Student: The target is a YdhG-like domain-containing protein from Pseudomonadota, possibly just one domain of it, and the binder is a nanobody.
Target sequence: MQDEIIERLKILVLSVEPNAGFVEKYGGVIVESIAGQPKSQFCGVFAYTSHVSLEFTHGAQLDDPDEILEGRGKRRRHIKLVGLSDIVEKRCEDFLSQAYRLTGFKTVSSDQLLKPG
Starting nanobody, the first parent sequence: QVQLVESGGGSVQAGGSLRLSCAASGNISSATTYGWFRQAPGKEREGVAALMVIIRLEYYADSVKGRFTVSLDNAKNTVYLQMNSLKPEDTALYYCAARTQFYLYRVLNYKEYEYWGQGTQVTVSA

The predicted pose of the binder on its target:
Amino acid sequence: MQDEIIERLKILVLSVEPNAGFVEKYGGVIVESIAGQPKSQFCGVFAYTSHVSLEFTHGAQLDDPDEILEGRGKRRRHIKLVGLSDIVEKRCEDFLSQAYRLTGFKTVSSDQLLKPG
Amino acid sequence: QVQLVESGGGSVQAGGSLRLSCAASGNISSATTYGWFRQAPGKEREGVAALMVIIRLEYYADSVKGRFTVSLDNAKNTVYLQMNSLKPEDTALYYCAARTQFYLYRVLNYKEYEYWGQGTQVTVSA
């Protein structure tokens, strides 16, 4: 279950930024919006005993009117996922897109994934 | 433009199964999400299942979880809804729908879908 959640979150990250890099560290995955560039890190995906955590380096800056994000720190916020449906219910795509935009990097057009207007 | 044609509806007794098909044609590479919706007489159209093609994720209404399965056959460009353990309250006109915008909220809200089939009737008798 947790491995499948992580796989789907990785696919989702790539739909937001096809050039994203994944760095395995301390049993988790850190996401670079530009592969091979450590300064482009903006989120991470980590497996815990009972859930997967999608963590945002600058989560406090994300627009979260429904208070979905968890965490009390100055900068970091996270989403706990216990099943695949949480990817939809906890709006992981929206928060990933916002977090990517905060890095100041362009959203790469994914013509094979999205139709341009 | 995406064209959608449903088939596979019919009558079945409670506890039975049906598989609905939705043949997609036209500019199908633009479809990011397929949805199945249903409308019973006197009720609003409601979302039943969604398939987010890019991340290969299925999402279901609570009323059908564990009983219905949505899938896609890429070779045939056909979306399926396998309906098991059918109940009389599943009786409705079932619609296939598609959208081209990629985001993962409101996937069961019919107002978010651009293309629609004509519907196929499912009747479940007690």

Student: Where on the target does the nanobody sit, and how do we know?

Tutor: On two stretches of helix. One offers E7, R8, I11, L12 and S15; the other offers L84, S85, I87, V88, E89 and E93. So there is a greasy middle with charged residues around it. All of this is computed: both the complexes and the verdicts on binding come from models, not from measurements. Residues are numbered straight along each chain, not by an antibody scheme. A candidate becomes the new parent sequence only if it is predicted to bind better.

Student: Start with R56D. R56 is in the binder's CDR2, where its backbone hydrogen-bonds to the target's R8 and its positive side chain lies near that same like-charged residue. Where does the candidate land relative to the parent sequence?

Tutor: Below it, by prediction, so R56 stays. The model finds no trustworthy placement for D56. Swapping a like charge for an opposite one near R8 sounds helpful, so charge at R8 alone doesn't explain the result.

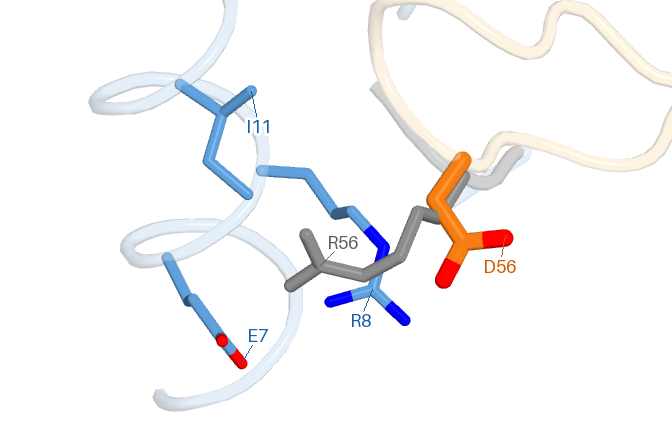
R56D, with the old side chain in gray, the new one in orange and the target's E7, R8 and I11 in blue, laid onto the earlier pose. Only one of the repeated predictions is pictured each time, with dashes for its possible hydrogen bonds; the text follows the consensus of the predictions, so the two can differ.

Student: Next, I54L+Y103G. The binder's I54, in CDR2, only grazes the target's I11 and S15, and Y103, in CDR3, only brushes E93. Does the binder bind better with both mutations?

Tutor: Yes, much better, according to the prediction, and L54 and G103 are carried forward. Neither makes more than light contact, with I11 and E93 respectively. The changes show up around them: the binder's R56 now packs against R8 and L104 against I87, while M52 loses V88 and F102 loses L12. Glycine has no side chain, so perhaps CDR3 settles differently, but the two mutations can't be credited separately.

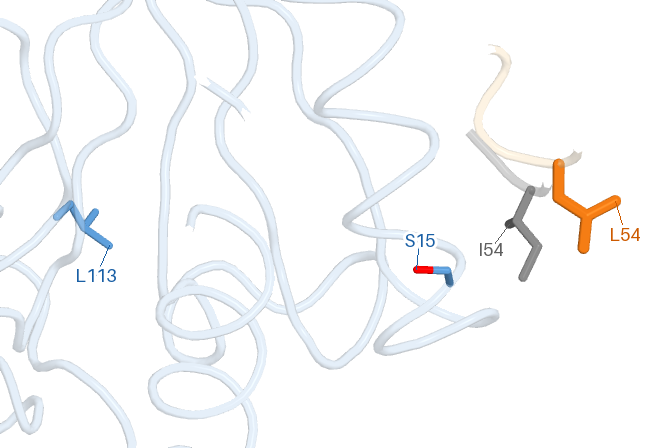
I54L, shown near the target's S15 and L113.

Student: On that new parent sequence, T32S+I55L+R99K. The binder's I55 touches R8, I11 and L12 only lightly, and T32 in CDR1 and R99 in CDR3 have no steady target contact. Estimate whether the trio improves, impairs or maintains binding.

Tutor: It likely improves binding, so S32, L55 and K99 are kept. L55 now packs on I11 and L12, and its backbone hydrogen-bonds to R8. Nearby, L54 packs on I11 and F102 on L12, though L104 gives up I87 and V88. The fuller greasy contact around L55 may be the reason, but the three mutations were made together.

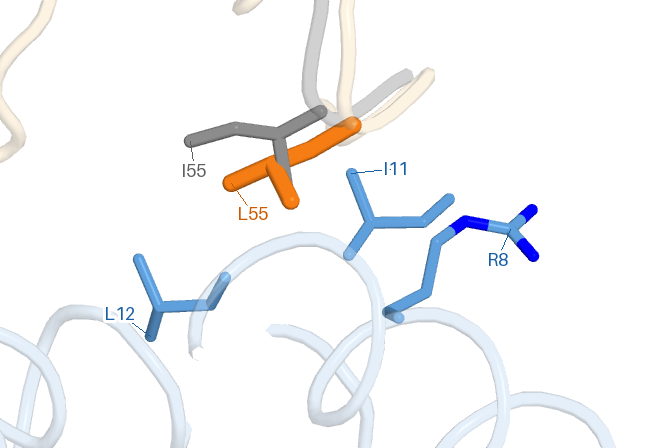
I55L, shown against the target's R8, I11 and L12.

Student: Now L54M+R56G. In the parent sequence, the binder's L54 packs on I11, and R56 packs on R8 despite the like charges. Is this candidate a weaker or stronger partner?

Tutor: Much weaker, it appears from the model, so both old residues stay. M54 only skims I11 and S15. G56 keeps a backbone hydrogen bond to R8, but with no side chain it can't pack there, which may be part of the loss. The pair doesn't show which mutation costs more.

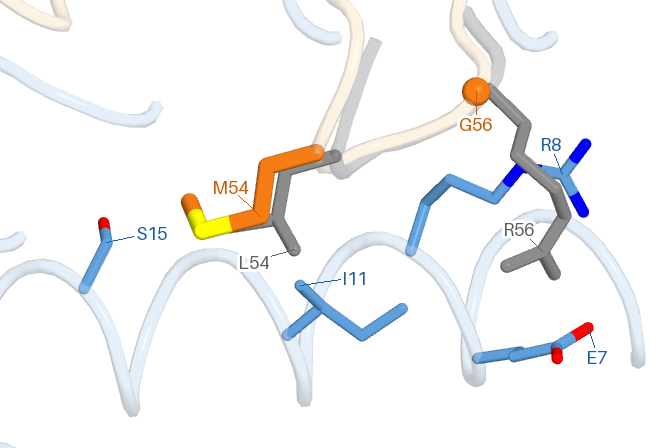
L54M and R56G, shown with the target's E7, R8, I11 and S15.

Student: What about R56D again, now that the parent sequence has changed? R56 still packs on the target's R8. Where does the candidate land this time?

Tutor: Below the parent sequence, the model predicts, so arginine stays. Yet D56 is placed well: it forms a salt bridge with R8, and its backbone hydrogen-bonds there too. The contacts don't explain the drop. A new salt bridge evidently doesn't guarantee a better prediction.

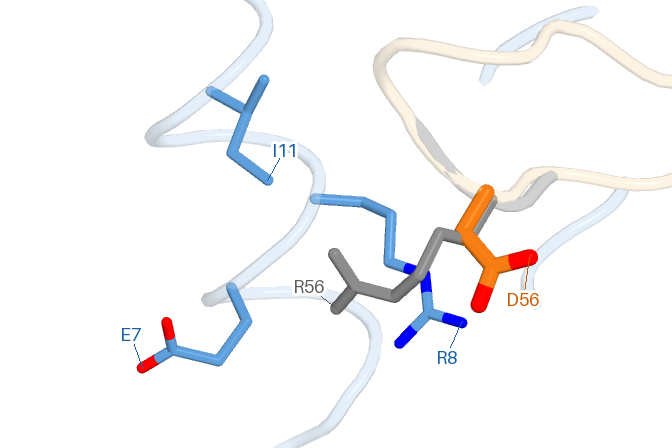
R56D in the newer parent sequence, shown with the target's E7, R8 and I11.

Student: L55D+Y105K, then. The binder's L55 packs on I11 and L12, with its backbone bonded to R8, while Y105 in CDR3 lightly touches E93. Does the binder bind better with these?

Tutor: No, far worse, by prediction, and neither is kept. The model can't place D55 or K105 with confidence. A charged aspartate is a poor match for greasy I11 and L12, which is a likely reason, though K105 may contribute.

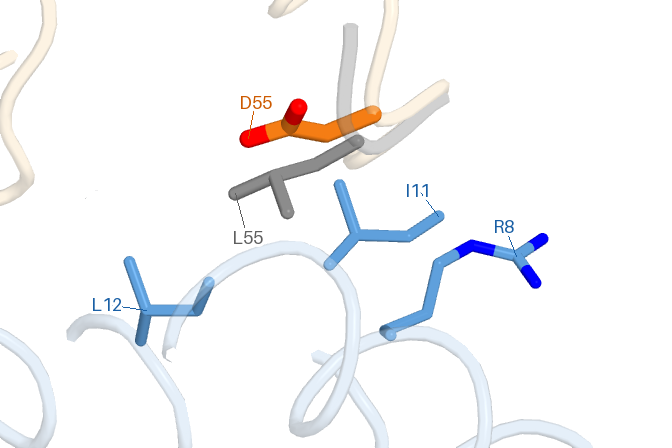
L55D, laid onto the earlier pose beside the target's R8, I11 and L12.

Student: L54T+F102W+V107T is a triple. The binder's L54 packs on I11, F102 packs on L12 and S15, and V107 in CDR3 lightly touches V88. Does it improve, impair or maintain binding?

Tutor: It likely impairs binding, and severely, so the parent sequence stands. None of the three new residues gets a reliable position. Threonine is smaller and more polar than leucine, and tryptophan is bulkier than phenylalanine, so poor fit is plausible, but the blame can't be divided.

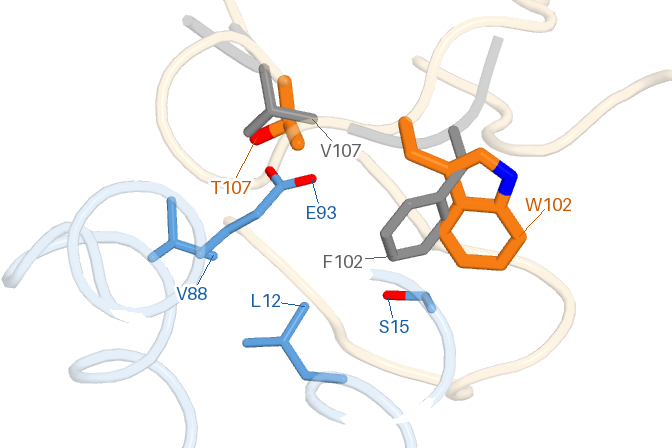
F102W and V107T, laid onto the earlier pose with the target's L12, S15, V88 and E93.

Student: L55I+Y105R looks milder. L55 packs on the target's I11 and L12, and Y105 just reaches E93. Would this be a weaker or stronger partner?

Tutor: Weaker, the prediction suggests, so L55 and Y105 remain. I55 keeps the backbone bond to R8 and packs on R8, I11 and L12, R105 still only grazes E93, and the binder's Y59 even gains a hydrogen bond to E89. What disappears is L54's packing on I11, which may matter, but the contacts give no clear answer.

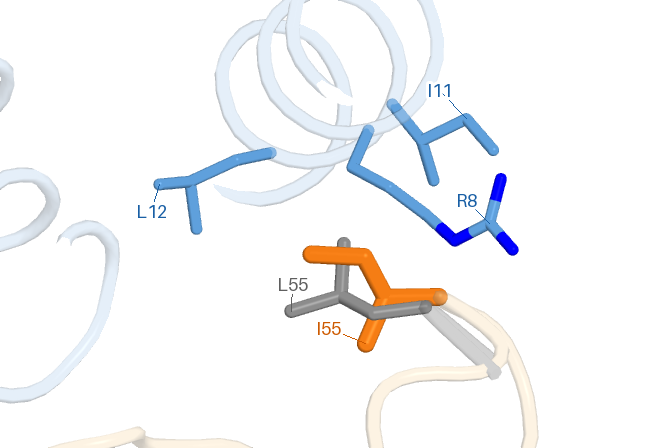
L55I, shown with the target's R8, I11 and L12.

Student: Next, M52I+F102D. The binder's M52, in CDR2, barely reaches V88, while F102 packs on L12 and S15. Where does that land?

Tutor: Far below the parent sequence, as modelled, so both mutations are dropped. Neither I52 nor D102 has a dependable placement. Putting a negative charge where an aromatic ring met L12 probably hurts, but this pair alone can't clear M52I.

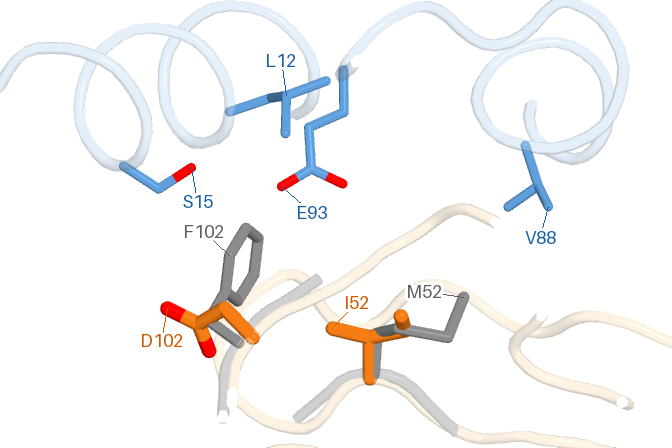
M52I and F102D, laid onto the earlier pose with the target's L12, S15, V88 and E93.

Student: L54Y is a single mutation. The binder's L54 packs on I11, and tyrosine could reach there too. Does the binder bind better?

Tutor: No, worse, the model predicts, and L54 stays. Y54 does still pack on I11, so the contact list doesn't account for the drop. Tyrosine is larger and carries a polar hydroxyl, so it may simply suit this spot less well.

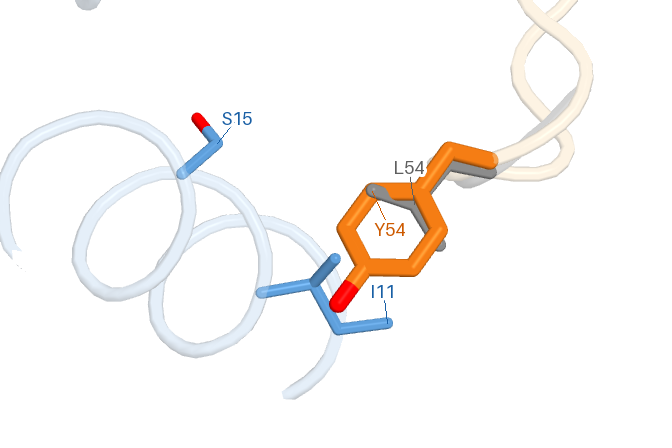
L54Y, shown with the target's I11 and S15.

Student: L54T+L104K next. L54 packs on the target's I11. L104, in CDR3, packs on L12 and E93, and its backbone hydrogen-bonds to E93. Could a lysine there pair with E93? Estimate the effect.

Tutor: The pair likely impairs binding, by a wide margin, so it isn't adopted. The idea is sensible, but the model settles on no convincing position for K104 or T54. Both mutations replace greasy side chains with more polar ones, which may cost contact with I11 and L12.

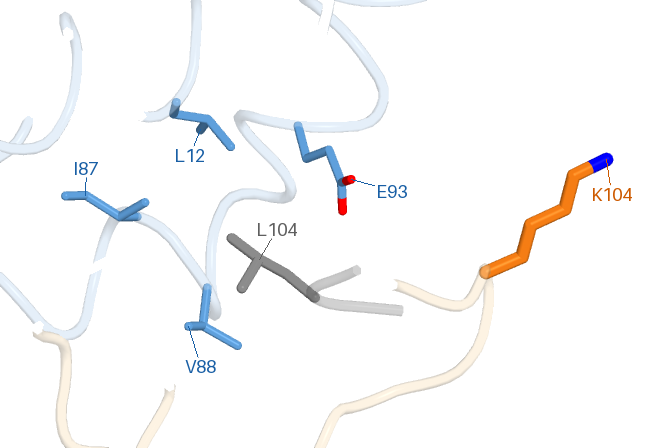
L104K, laid onto the earlier pose with the target's L12, I87, V88 and E93.

Student: And L54F+R56H? The binder's L54 meets I11, and R56 packs on R8. Is the candidate weaker or stronger?

Tutor: Much weaker, it appears in the prediction, so L54 and R56 stay. Neither F54 nor H56 is placed with any certainty. Phenylalanine is still greasy, but its ring is bulkier than leucine's side chain, so size may be a problem. H56 could be equally responsible.

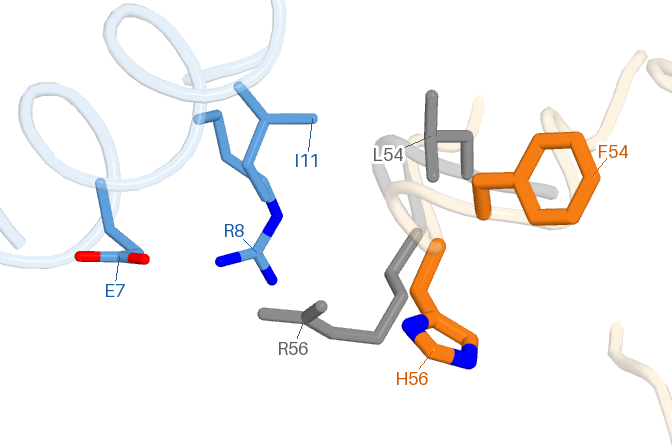
L54F and R56H, laid onto the earlier pose with the target's E7, R8 and I11.

Student: Y59L, alone. The binder's Y59, in CDR2, packs on S85, V88 and E89. Where does the leucine land?

Tutor: Far below the parent sequence, by prediction, so Y59 stays. L59 still packs on V88 and E89 but loses S85. Leucine has neither the aromatic ring nor the hydroxyl, and that loss is the likely cause, since nothing else was mutated.

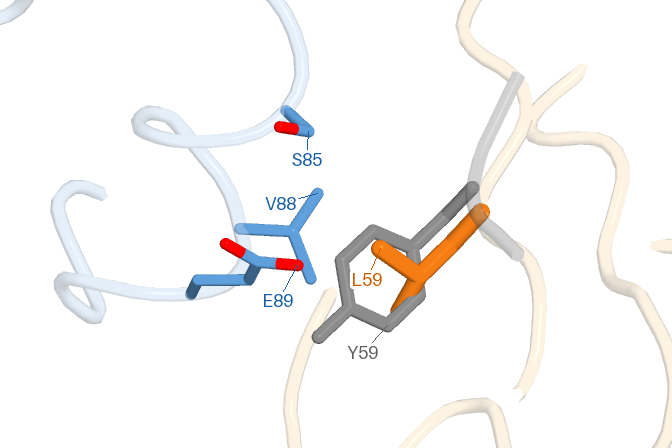
Y59L, shown with the target's S85, V88 and E89.

Student: L54F+R56Y+Y105R changes three places: L54 on the target's I11, R56 on R8, and Y105 lightly at E93. Does the binder bind better?

Tutor: No, far worse, on the model's estimate, so none is taken up. All three new residues lack a firm placement. Replacing R56 removes a positive charge and F54 adds bulk, and either might hurt. The triple can't say which.

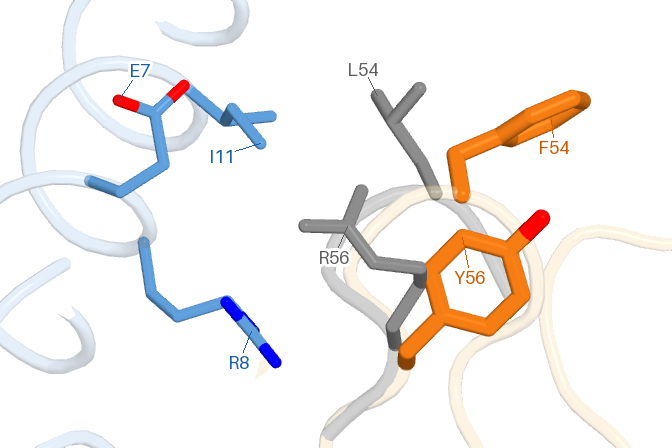
L54F and R56Y, laid onto the earlier pose with the target's E7, R8 and I11.

Student: R56L+Y59R swaps the character of two CDR2 positions. R56 packs on the target's R8, and Y59 on S85, V88 and E89. Improve, impair or maintain?

Tutor: Likely impair, and heavily, so the parent sequence is unchanged. The model can't position L56 or R59 reliably. An arginine near E89 might look attractive, but it gives up tyrosine's ring, which may be the greater loss. L56 could also be at fault.

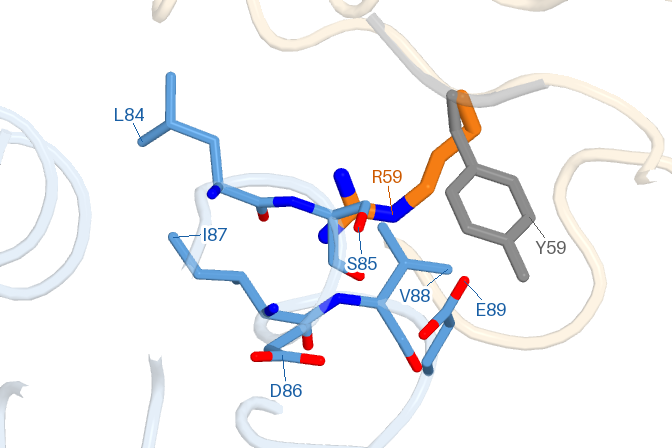
Y59R, laid onto the earlier pose with the target's L84, S85, D86, I87, V88 and E89.

Student: L104Q isolates one CDR3 position. L104 packs on the target's L12 and E93, with a backbone hydrogen bond to E93. Weaker or stronger?

Tutor: Much weaker, it appears from the prediction, so L104 remains. Q104 has no trustworthy placement. Glutamine is about leucine's size but polar, so the likely trouble is the loss of a greasy partner for L12.

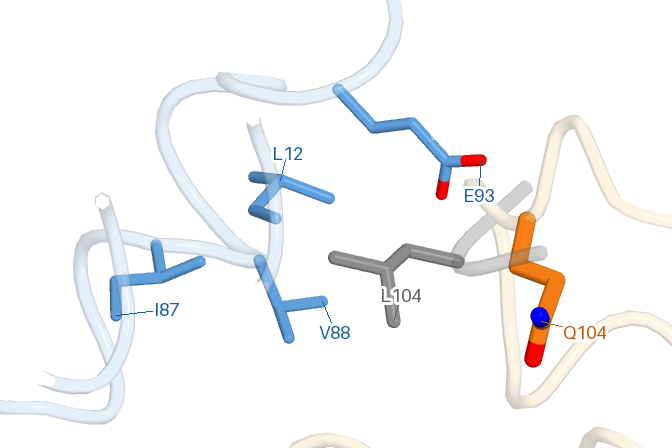
L104Q, shown with the target's L12, I87, V88 and E93.

Student: M52I by itself, now. The binder's M52 only brushes V88. Where does it land relative to the parent sequence?

Tutor: Above it, the model predicts, and I52 is carried forward. Oddly, I52 has no steady contact with the target, so the contacts don't explain the gain. It does suggest that F102D, not M52I, did the damage when the two were paired.

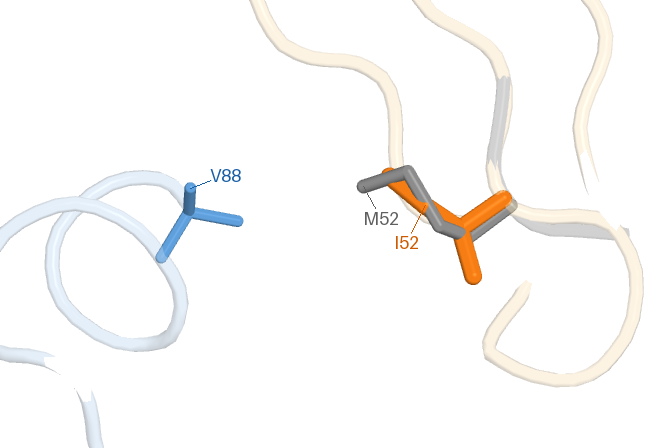
M52I, shown beside the target's V88.

Student: With I52 in the parent sequence, consider L55N+L57P+Y105F. The binder's L55 packs on I11 and L12, L57 in CDR2 packs on L84 and I87, and Y105 grazes E93. Does the binder bind better?

Tutor: No, far worse, in the model's view, so the parent sequence stays. None of the three is placed with confidence. Asparagine is polar where L55 met greasy residues, and proline restricts the backbone, so either could be disruptive. Their shares can't be separated.

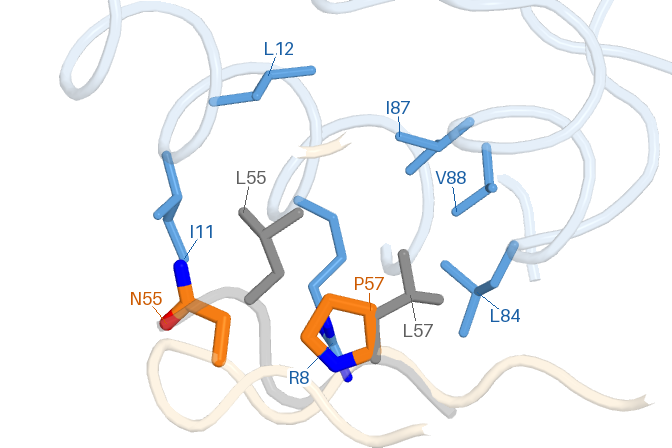
L55N and L57P, laid onto the earlier pose with the target's R8, I11, L12, L84, I87 and V88.

Student: That was the last candidate. What do we end up with?

Tutor: The parent sequence carrying T32S, M52I, I54L, I55L, R99K and Y103G, predicted to bind far better than the start.
Final nanobody: QVQLVESGGGSVQAGGSLRLSCAASGNISSASTYGWFRQAPGKEREGVAALIVLLRLEYYADSVKGRFTVSLDNAKNTVYLQMNSLKPEDTALYYCAAKTQFGLYRVLNYKEYEYWGQGTQVTVSA

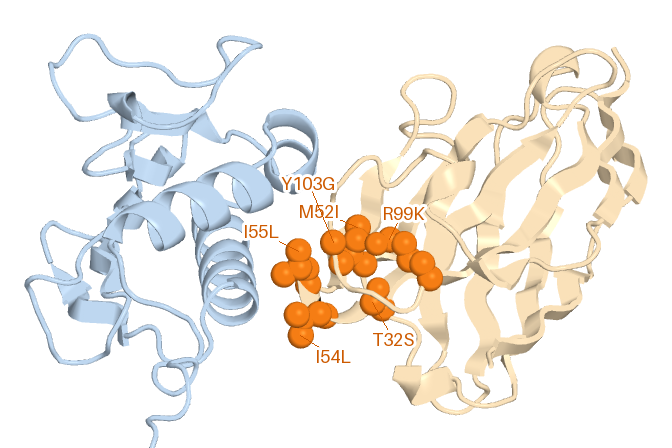
The whole final complex, with the target in pale blue, the binder in pale orange and the side chains that differ from the start as orange spheres.

Student: So what does this target want from a binder?

Tutor: The predictions favor greasy side chains facing the greasy middle. In the final model, the binder's L54 packs on I11, L55 on I11 and L12, L57 on L84 and I87, and L104 on L12. At 54, tyrosine alone was worse, and methionine, threonine and phenylalanine fared badly in company. At 55, aspartate, asparagine and even isoleucine came out worse, always alongside other mutations. For 104, the single change to glutamine is the clearest warning against polarity.

Student: And the aromatic and charged positions?

Tutor: Keep Y59, which packs on S85, V88 and E89; even leucine was predicted far worse. F102 suits L12 and S15, and aspartate there looks harmful. At 56, arginine is favored: aspartate lost twice on its own, and glycine, histidine, tyrosine and leucine lost in combinations. In the final model R56 forms a salt bridge with the target's E7, which may help offset its closeness to R8. The binder's K65 also pairs with E89. I52 is favored too, without a contact to explain it, and G103 came in with a large gain it shares with L54. Above all, avoid polar or charged side chains against I11 and L12, and don't assume that a new salt bridge will make up for a lost fit.